Nanobody variants against a polymerase beta nucleotidyltransferase domain

The target is the polymerase beta nucleotidyltransferase domain-containing protein from Bacteria division WOR-3.

Target sequence: MNLNETKQCLQNYFGTKTEILAAYLFGSACKGRMRKNSDIDIAVLIDADRGKKHLRYRIEISTDLSDLLKRRIDLVILNYSNLLIRAQVFETGLLVYERCSRSRALFQAASMSQYYDYKRYFQFHADILSSKIKEIGLG

Starting nanobody, numbered sequentially along the chain: QVQLVESGGGLVQAGGSLRLSCAASGFSISSTSIAWYRQAPGKEREWVAAIYATNNYKKYADSVKGRFTISRDNAKNTVYLQMNSLKPEDTAVYYCYVGLGGEYWGQGTQVTVSA

Predicted complex (target, then binder):
Amino acid sequence: MNLNETKQCLQNYFGTKTEILAAYLFGSACKGRMRKNSDIDIAVLIDADRGKKHLRYRIEISTDLSDLLKRRIDLVILNYSNLLIRAQVFETGLLVYERCSRSRALFQAASMSQYYDYKRYFQFHADILSSKIKEIGLG
Amino acid sequence: QVQLVESGGGLVQAGGSLRLSCAASGFSISSTSIAWYRQAPGKEREWVAAIYATNNYKKYADSVKGRFTISRDNAKNTVYLQMNSLKPEDTAVYYCYVGLGGEYWGQGTQVTVSA
């Protein structure tokens, strides 16, 4: 199944679920280089907090998609993921389904703003550490 | 223009059967996945079943699995929901839904299951 066929399958699947606001391919699959046995990395944005049930929901979706795509699916729910995963998805992922562009855009903007604030703080301290390592000759 | 029209609802005794139809226009059901939702009085709309374009794959909510069967007739551009062993808890307005290119709902068809 090529990338376009995968996108169509995902669009059709998510198009039956009103709680899915957006979905992305990310990782190696979105780069157009899918190996026969490699996992397909999929991220979804949902419209409501699922509390403790989010793991069951993730398993349900990944099972459905595995049956449809005949591939192992690694599903991430963006609402419950950390900022690094969100940034990876938003910066390098392929948007394959979108139900509500406003809700997606707001979530993305908030996540990326927080990520860039964190990234500036981390880079500042990493630069200090790197300069200290060079100064004492550790490499 | 995408349209979905449900029909086949009615009043039936518990244990009975009904077949709902979702006639689609403005797109082909052969390449599009369609879901059935239902909404009981005072409750939120809930997903019931879906039929997917890929491999005619079908999925059911746990509450209806084994009693409901989704199918399609591409020649009539119509999706069906065969509902058997109906229970009072199945009483609801049933809607078909497609989410490609926007949110498209039918008008709904009332199913009432009497004890």

All structures and binding effects here are computed predictions, not measurements.

1. Q: How does S33A/I34M compare with the starting nanobody, our first reference? A: It is expected to be a weaker binder. In CDR1, alanine keeps the backbone hydrogen bond to target N12 but loses the one made by serine's hydroxyl, and binder T54 leaves target C9. Residue 34 only grazes target T16 either way. The lost bond may matter, but either replacement could be responsible.

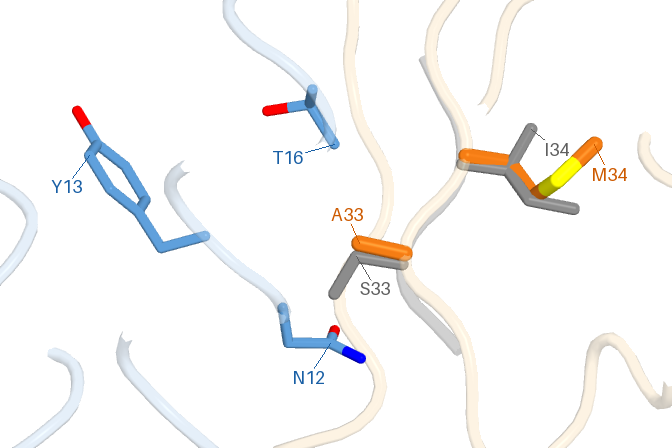
S33A/I34M near target N12, Y13 and T16, with old side chains gray, new ones orange and target residues blue. In every panel, a dashed line is a polar contact in that particular model; the text follows the consensus of the predictions, so the two can differ.

2. Q: What does G99D do in CDR3? A: It scores about level with the reference, which stays. Glycine's backbone hydrogen bond to target G15 gives way to aspartate packing on G15 and hydrogen bonding to target Y97. The binder's own Y97 also gains a bond to the G15 backbone, so gains and losses may cancel.

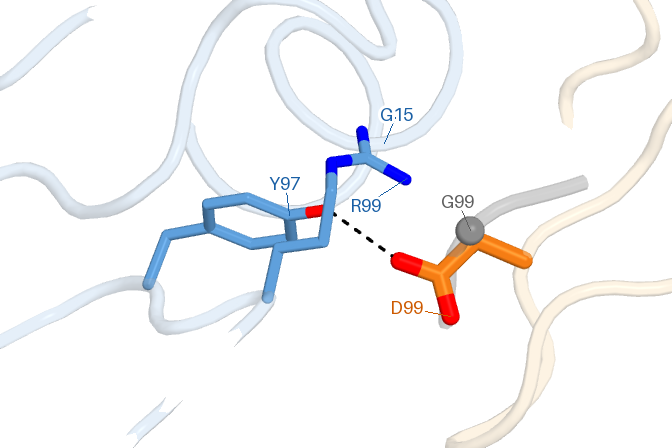
G99D with target G15, Y97 and R99.

3. Q: How does A35Q/N55Y fare? A: This mutant is predicted to impair binding severely, and no reliable complex emerges. Binder A35 in CDR1 sat against target T16, whereas N55 in CDR2 hardly reached target L68. Glutamine may be too long for the space beside T16, though the tyrosine could also contribute.

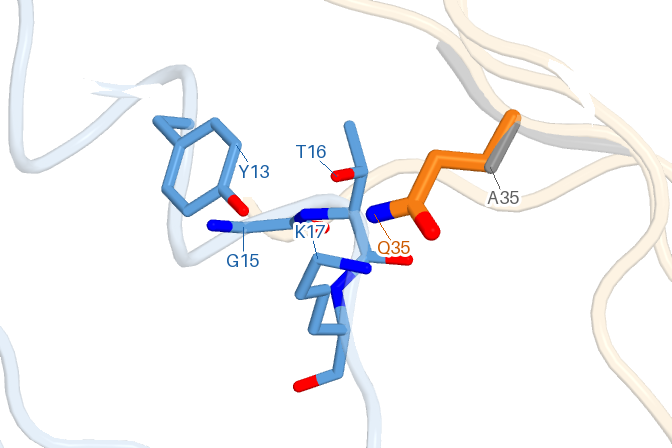
A35Q laid onto the reference pose, with target Y13, G15, T16 and K17.

4. Q: What follows from S33L/Y57A/L100N? A: The mutant scores far below the reference, with its placement uncertain. Leucine removes binder S33's hydroxyl beside target N12, and alanine removes the CDR2 ring that packed on target D67 and L68 and hydrogen bonded to D67. Binder L100 had no consistent contact. Disturbing two contact sites at once is a plausible cause.

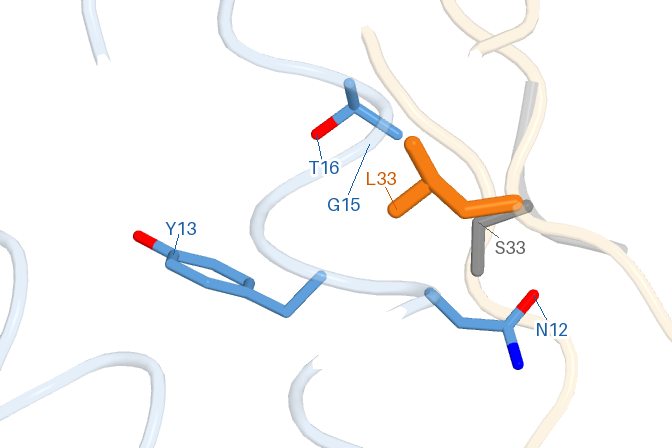
S33L laid onto the reference pose, with target N12, Y13, G15 and T16.

5. Q: And S33I/Y57N/G99Y? A: A much weaker binder is expected, and the model cannot settle on a complex. The replacements put a branched hydrocarbon beside target N12, shorten the side chain facing target D67 and L68, and add a ring beside target G15. Crowding at N12 is possible, but the effects cannot be separated.

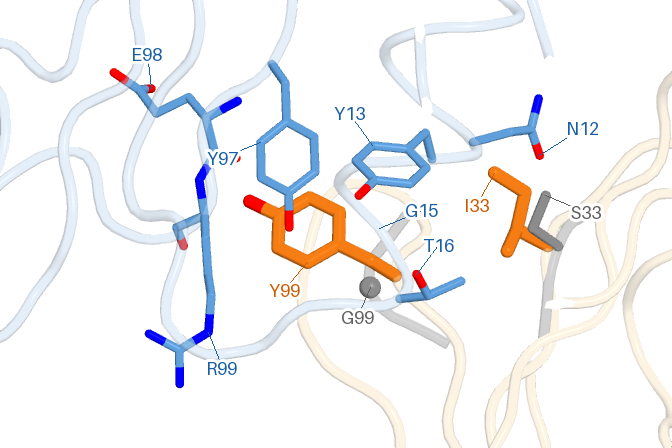
S33I/G99Y laid onto the reference pose, with target residues including N12, G15, Y97 and R99.

6. Q: What is the effect of I34T alone? A: It is predicted to impair binding. Both residues merely brush target T16, so the contacts do not explain this. Position 34 usually points into a nanobody's core, where isoleucine may support CDR1 better than a smaller, polar threonine.

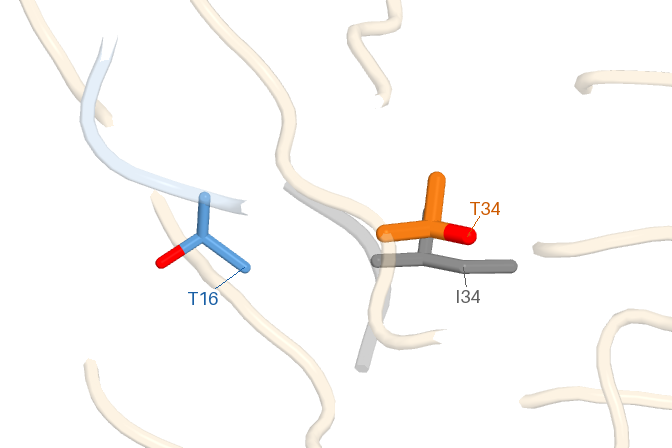
I34T with target T16.

7. Q: Where does T54P/V98T/G99I rank? A: It scores far below the reference and yields no dependable pose. Binder T54 had packed on target C9, V98 had skimmed target G15, and G99 had bonded to the G15 backbone. Proline and isoleucine restrict the backbone and might distort CDR2 and CDR3, but no single cause is isolated.

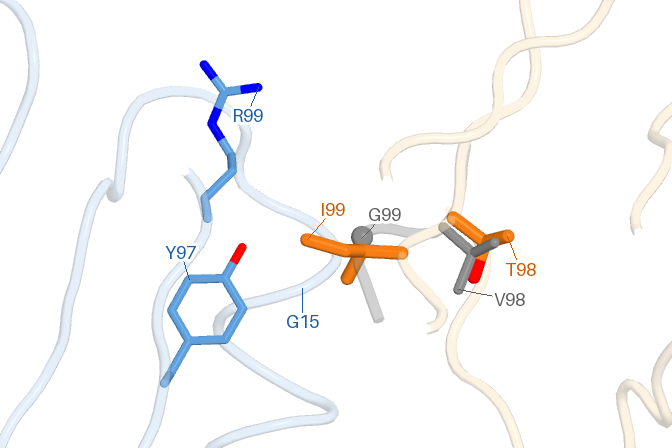
V98T/G99I with target G15, Y97 and R99.

8. Q: What comes of S31T/Y57N/G99V? A: Predicted binding is essentially unchanged, and the mutant is not kept. T31 loses a faint contact with target N12, N57 keeps target L68 but not D67, and V99 loses the bond to target G15. Binder S33 loosens its hold on N12, and T54 leaves target C9. New packing may compensate: binder W47 on target K17, Y52 on N12 and K59 on D67. Y57N is thus tolerated here, and may not explain mutant 5.

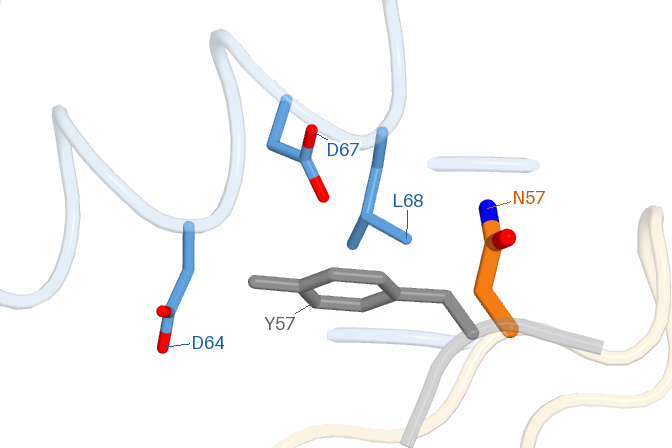
Y57N with target D64, D67 and L68.

9. Q: How does S33R/A50V compare? A: It is expected to be a far weaker binder, with no trustworthy pose. Binder S33 lay against target N12, and A50 in CDR2 against target T16. Both replacements add bulk where small residues met the target's helix, so either may prevent a close approach.

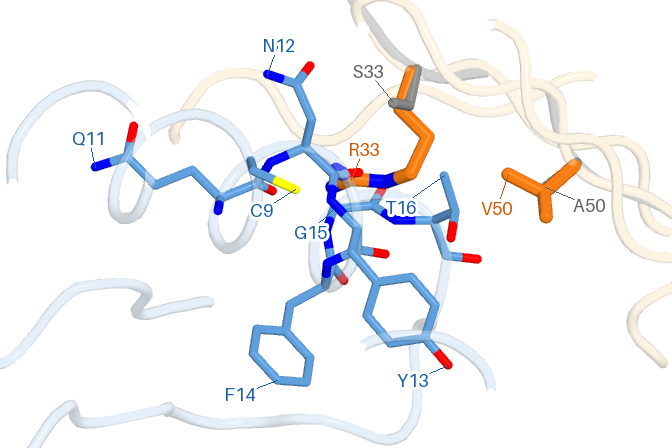
S33R/A50V laid onto the reference pose, with target residues including N12, Y13, G15 and T16.

10. Q: What does Y57W change? A: It is predicted to improve binding and becomes the reference. Tyrosine's contacts with target D67 disappear, but tryptophan keeps target L68 and reaches Y13 and D64. Binder Y52 gains packing on target N12, while K59 stops packing on D64. The broader ring probably covers this helical surface well enough to outweigh the lost hydrogen bond.

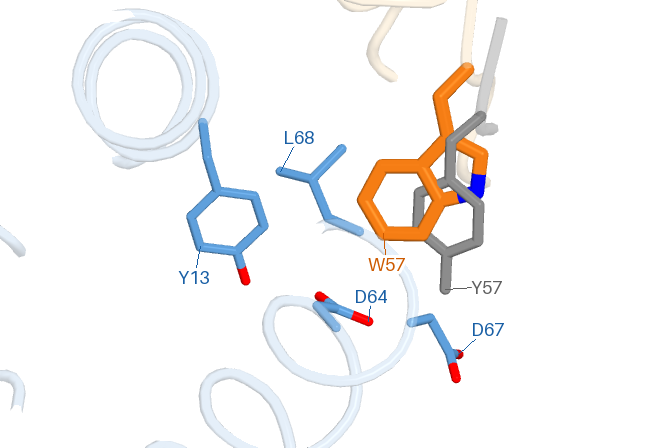
Y57W with target Y13, D64, D67 and L68.

11. Q: What happens with Y97G in the binder? A: The mutant scores far below the Y57W reference, and no convincing complex forms in the model. This CDR3 tyrosine packed on target T16 and T18. Glycine removes the whole side chain and loosens the backbone, suggesting that the ring supports the interface, the binder's own shape, or both.

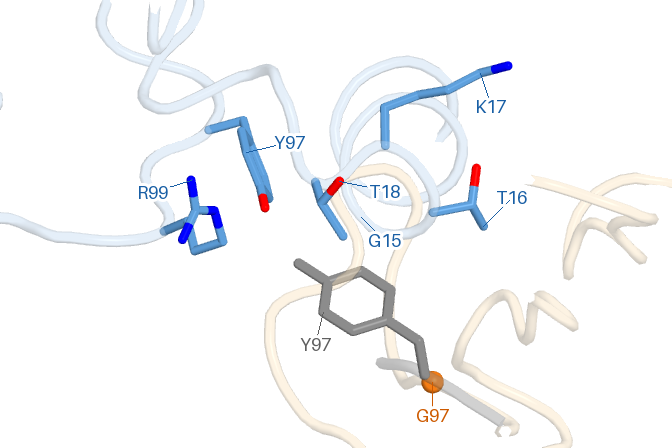
Binder Y97G laid onto the reference pose, with target residues including G15, T16, K17 and T18.

12. Q: What about I34F/A50S/G99L? A: It is predicted to impair binding greatly. S50 adds a hydrogen bond to target T16, L99 trades backbone bonds to target G15 and Y97 for packing on them, and binder K59 packs on target D64 again. F34 still only grazes T16. These contacts hardly explain so large a drop, though phenylalanine may strain the binder's core.

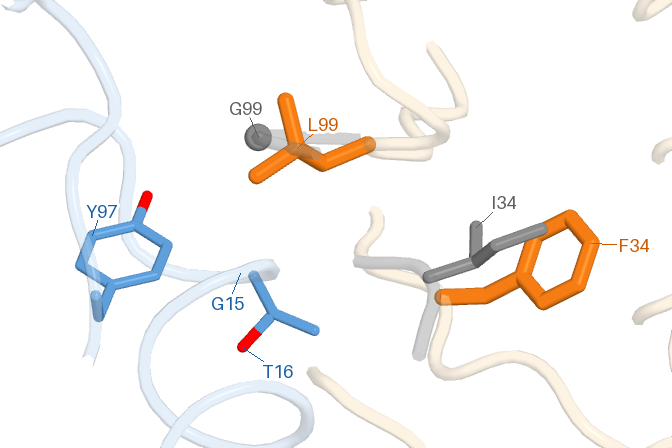
I34F/G99L with target G15, T16 and Y97.

13. Q: How does Y52L/N55R in CDR2 perform? A: It is expected to be a stronger binder and takes over as the reference, keeping W57. Leucine gives up target T16, retains N12 and Y13, and adds L68. Arginine packs on target M1 and L68 and hydrogen bonds to the backbone of L68, which asparagine scarcely reached. Binder S33 and A53 gain bonds to N12, and T54 shifts from target C9 to Q8. Arginine's reach may help, but the credit belongs to the pair.

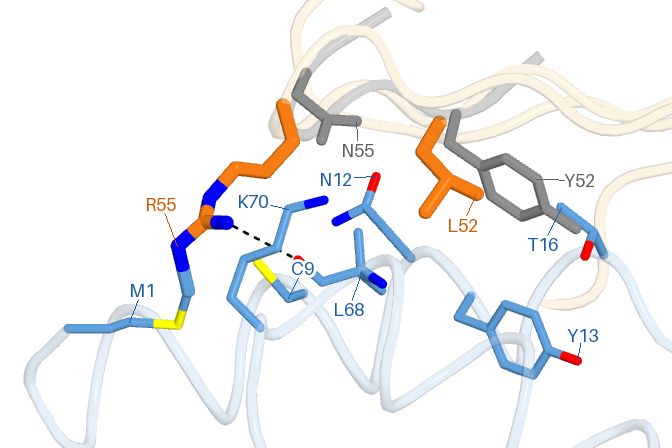
Y52L/N55R with target residues including M1, N12, Y13, T16 and L68.

14. Q: Does L100M make a difference? A: It scores about the same as the reference and is not carried forward. Leucine in CDR3 packed on target Y97, whereas methionine packs on target N12. One modest contact seems to substitute for another.

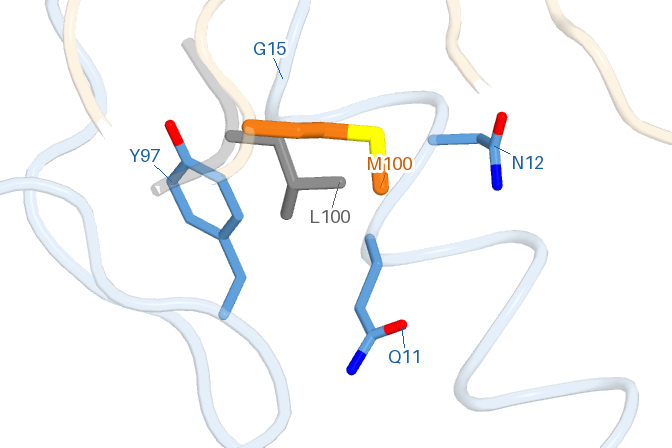
L100M with target Q11, N12, G15 and Y97.

15. Q: What results from L52Y/A53P/G99F? A: The mutant scores above the reference and replaces it. The restored Y52 leaves target L68 and regains its packing and hydrogen bond at target T16. P53 swaps a backbone bond to target N12 for packing, and F99 likewise swaps backbone bonds for packing across target G15, Y97 and R99. Binder T54 moves from target Q8 to L68, S33 loses a bond to N12, and K59 loses packing on target D64. R55 adds a bond to the target D67 backbone, though it nears the like-charged target K70. Wider ring packing may drive the gain, but the three replacements were only assessed together.

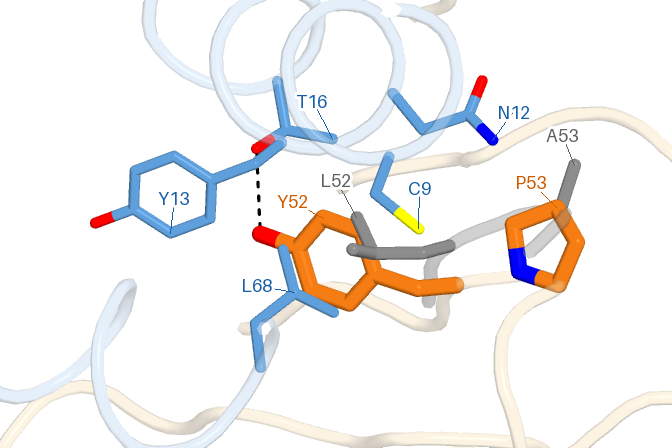
L52Y/A53P with target C9, N12, Y13, T16 and L68.

The best design overall is mutant 15, which differs from the start by A53P/N55R/Y57W/G99F. It is expected to be a much stronger binder than the start, and its interface is modelled with confidence.

Final sequence: QVQLVESGGGLVQAGGSLRLSCAASGFSISSTSIAWYRQAPGKEREWVAAIYPTRNWKKYADSVKGRFTISRDNAKNTVYLQMNSLKPEDTAVYYCYVFLGGEYWGQGTQVTVSA

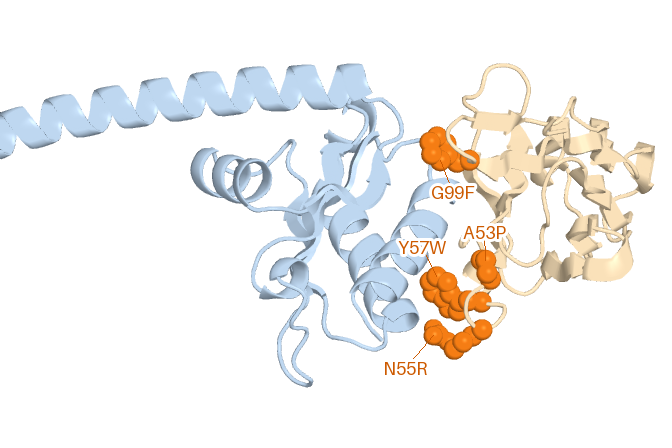
The final complex, with the target pale blue, the binder pale orange and side chains that differ from the start as orange spheres.

The predictions favor small binder residues against the target's N12–T16 stretch: serine at 33 and alanine at 35 and 50. Around them, binder Y37, Y52, Y97 and W105 cover target T16 and T18, with Y37 hydrogen bonding to their backbone, while W47 meets target K17. Near target Y13, D64, D67 and L68, tryptophan is preferred at binder position 57, the only gain traced to a single replacement. Arginine at 55, reaching the target backbone at D67 and L68, and proline at 53 and phenylalanine at 99, both packing, are favored as parts of combinations. Salt bridges from binder K59 to target D64 and from binder E103 to target R99 complete the interface.

The predictions argue against stripping the ring from binder Y97 or replacing I34. Larger residues at 33, 35 and 50 also look risky, although they appeared only alongside other replacements. Position 99 is more forgiving, but its isoleucine, leucine and tyrosine variants all belonged to poorly scoring combinations.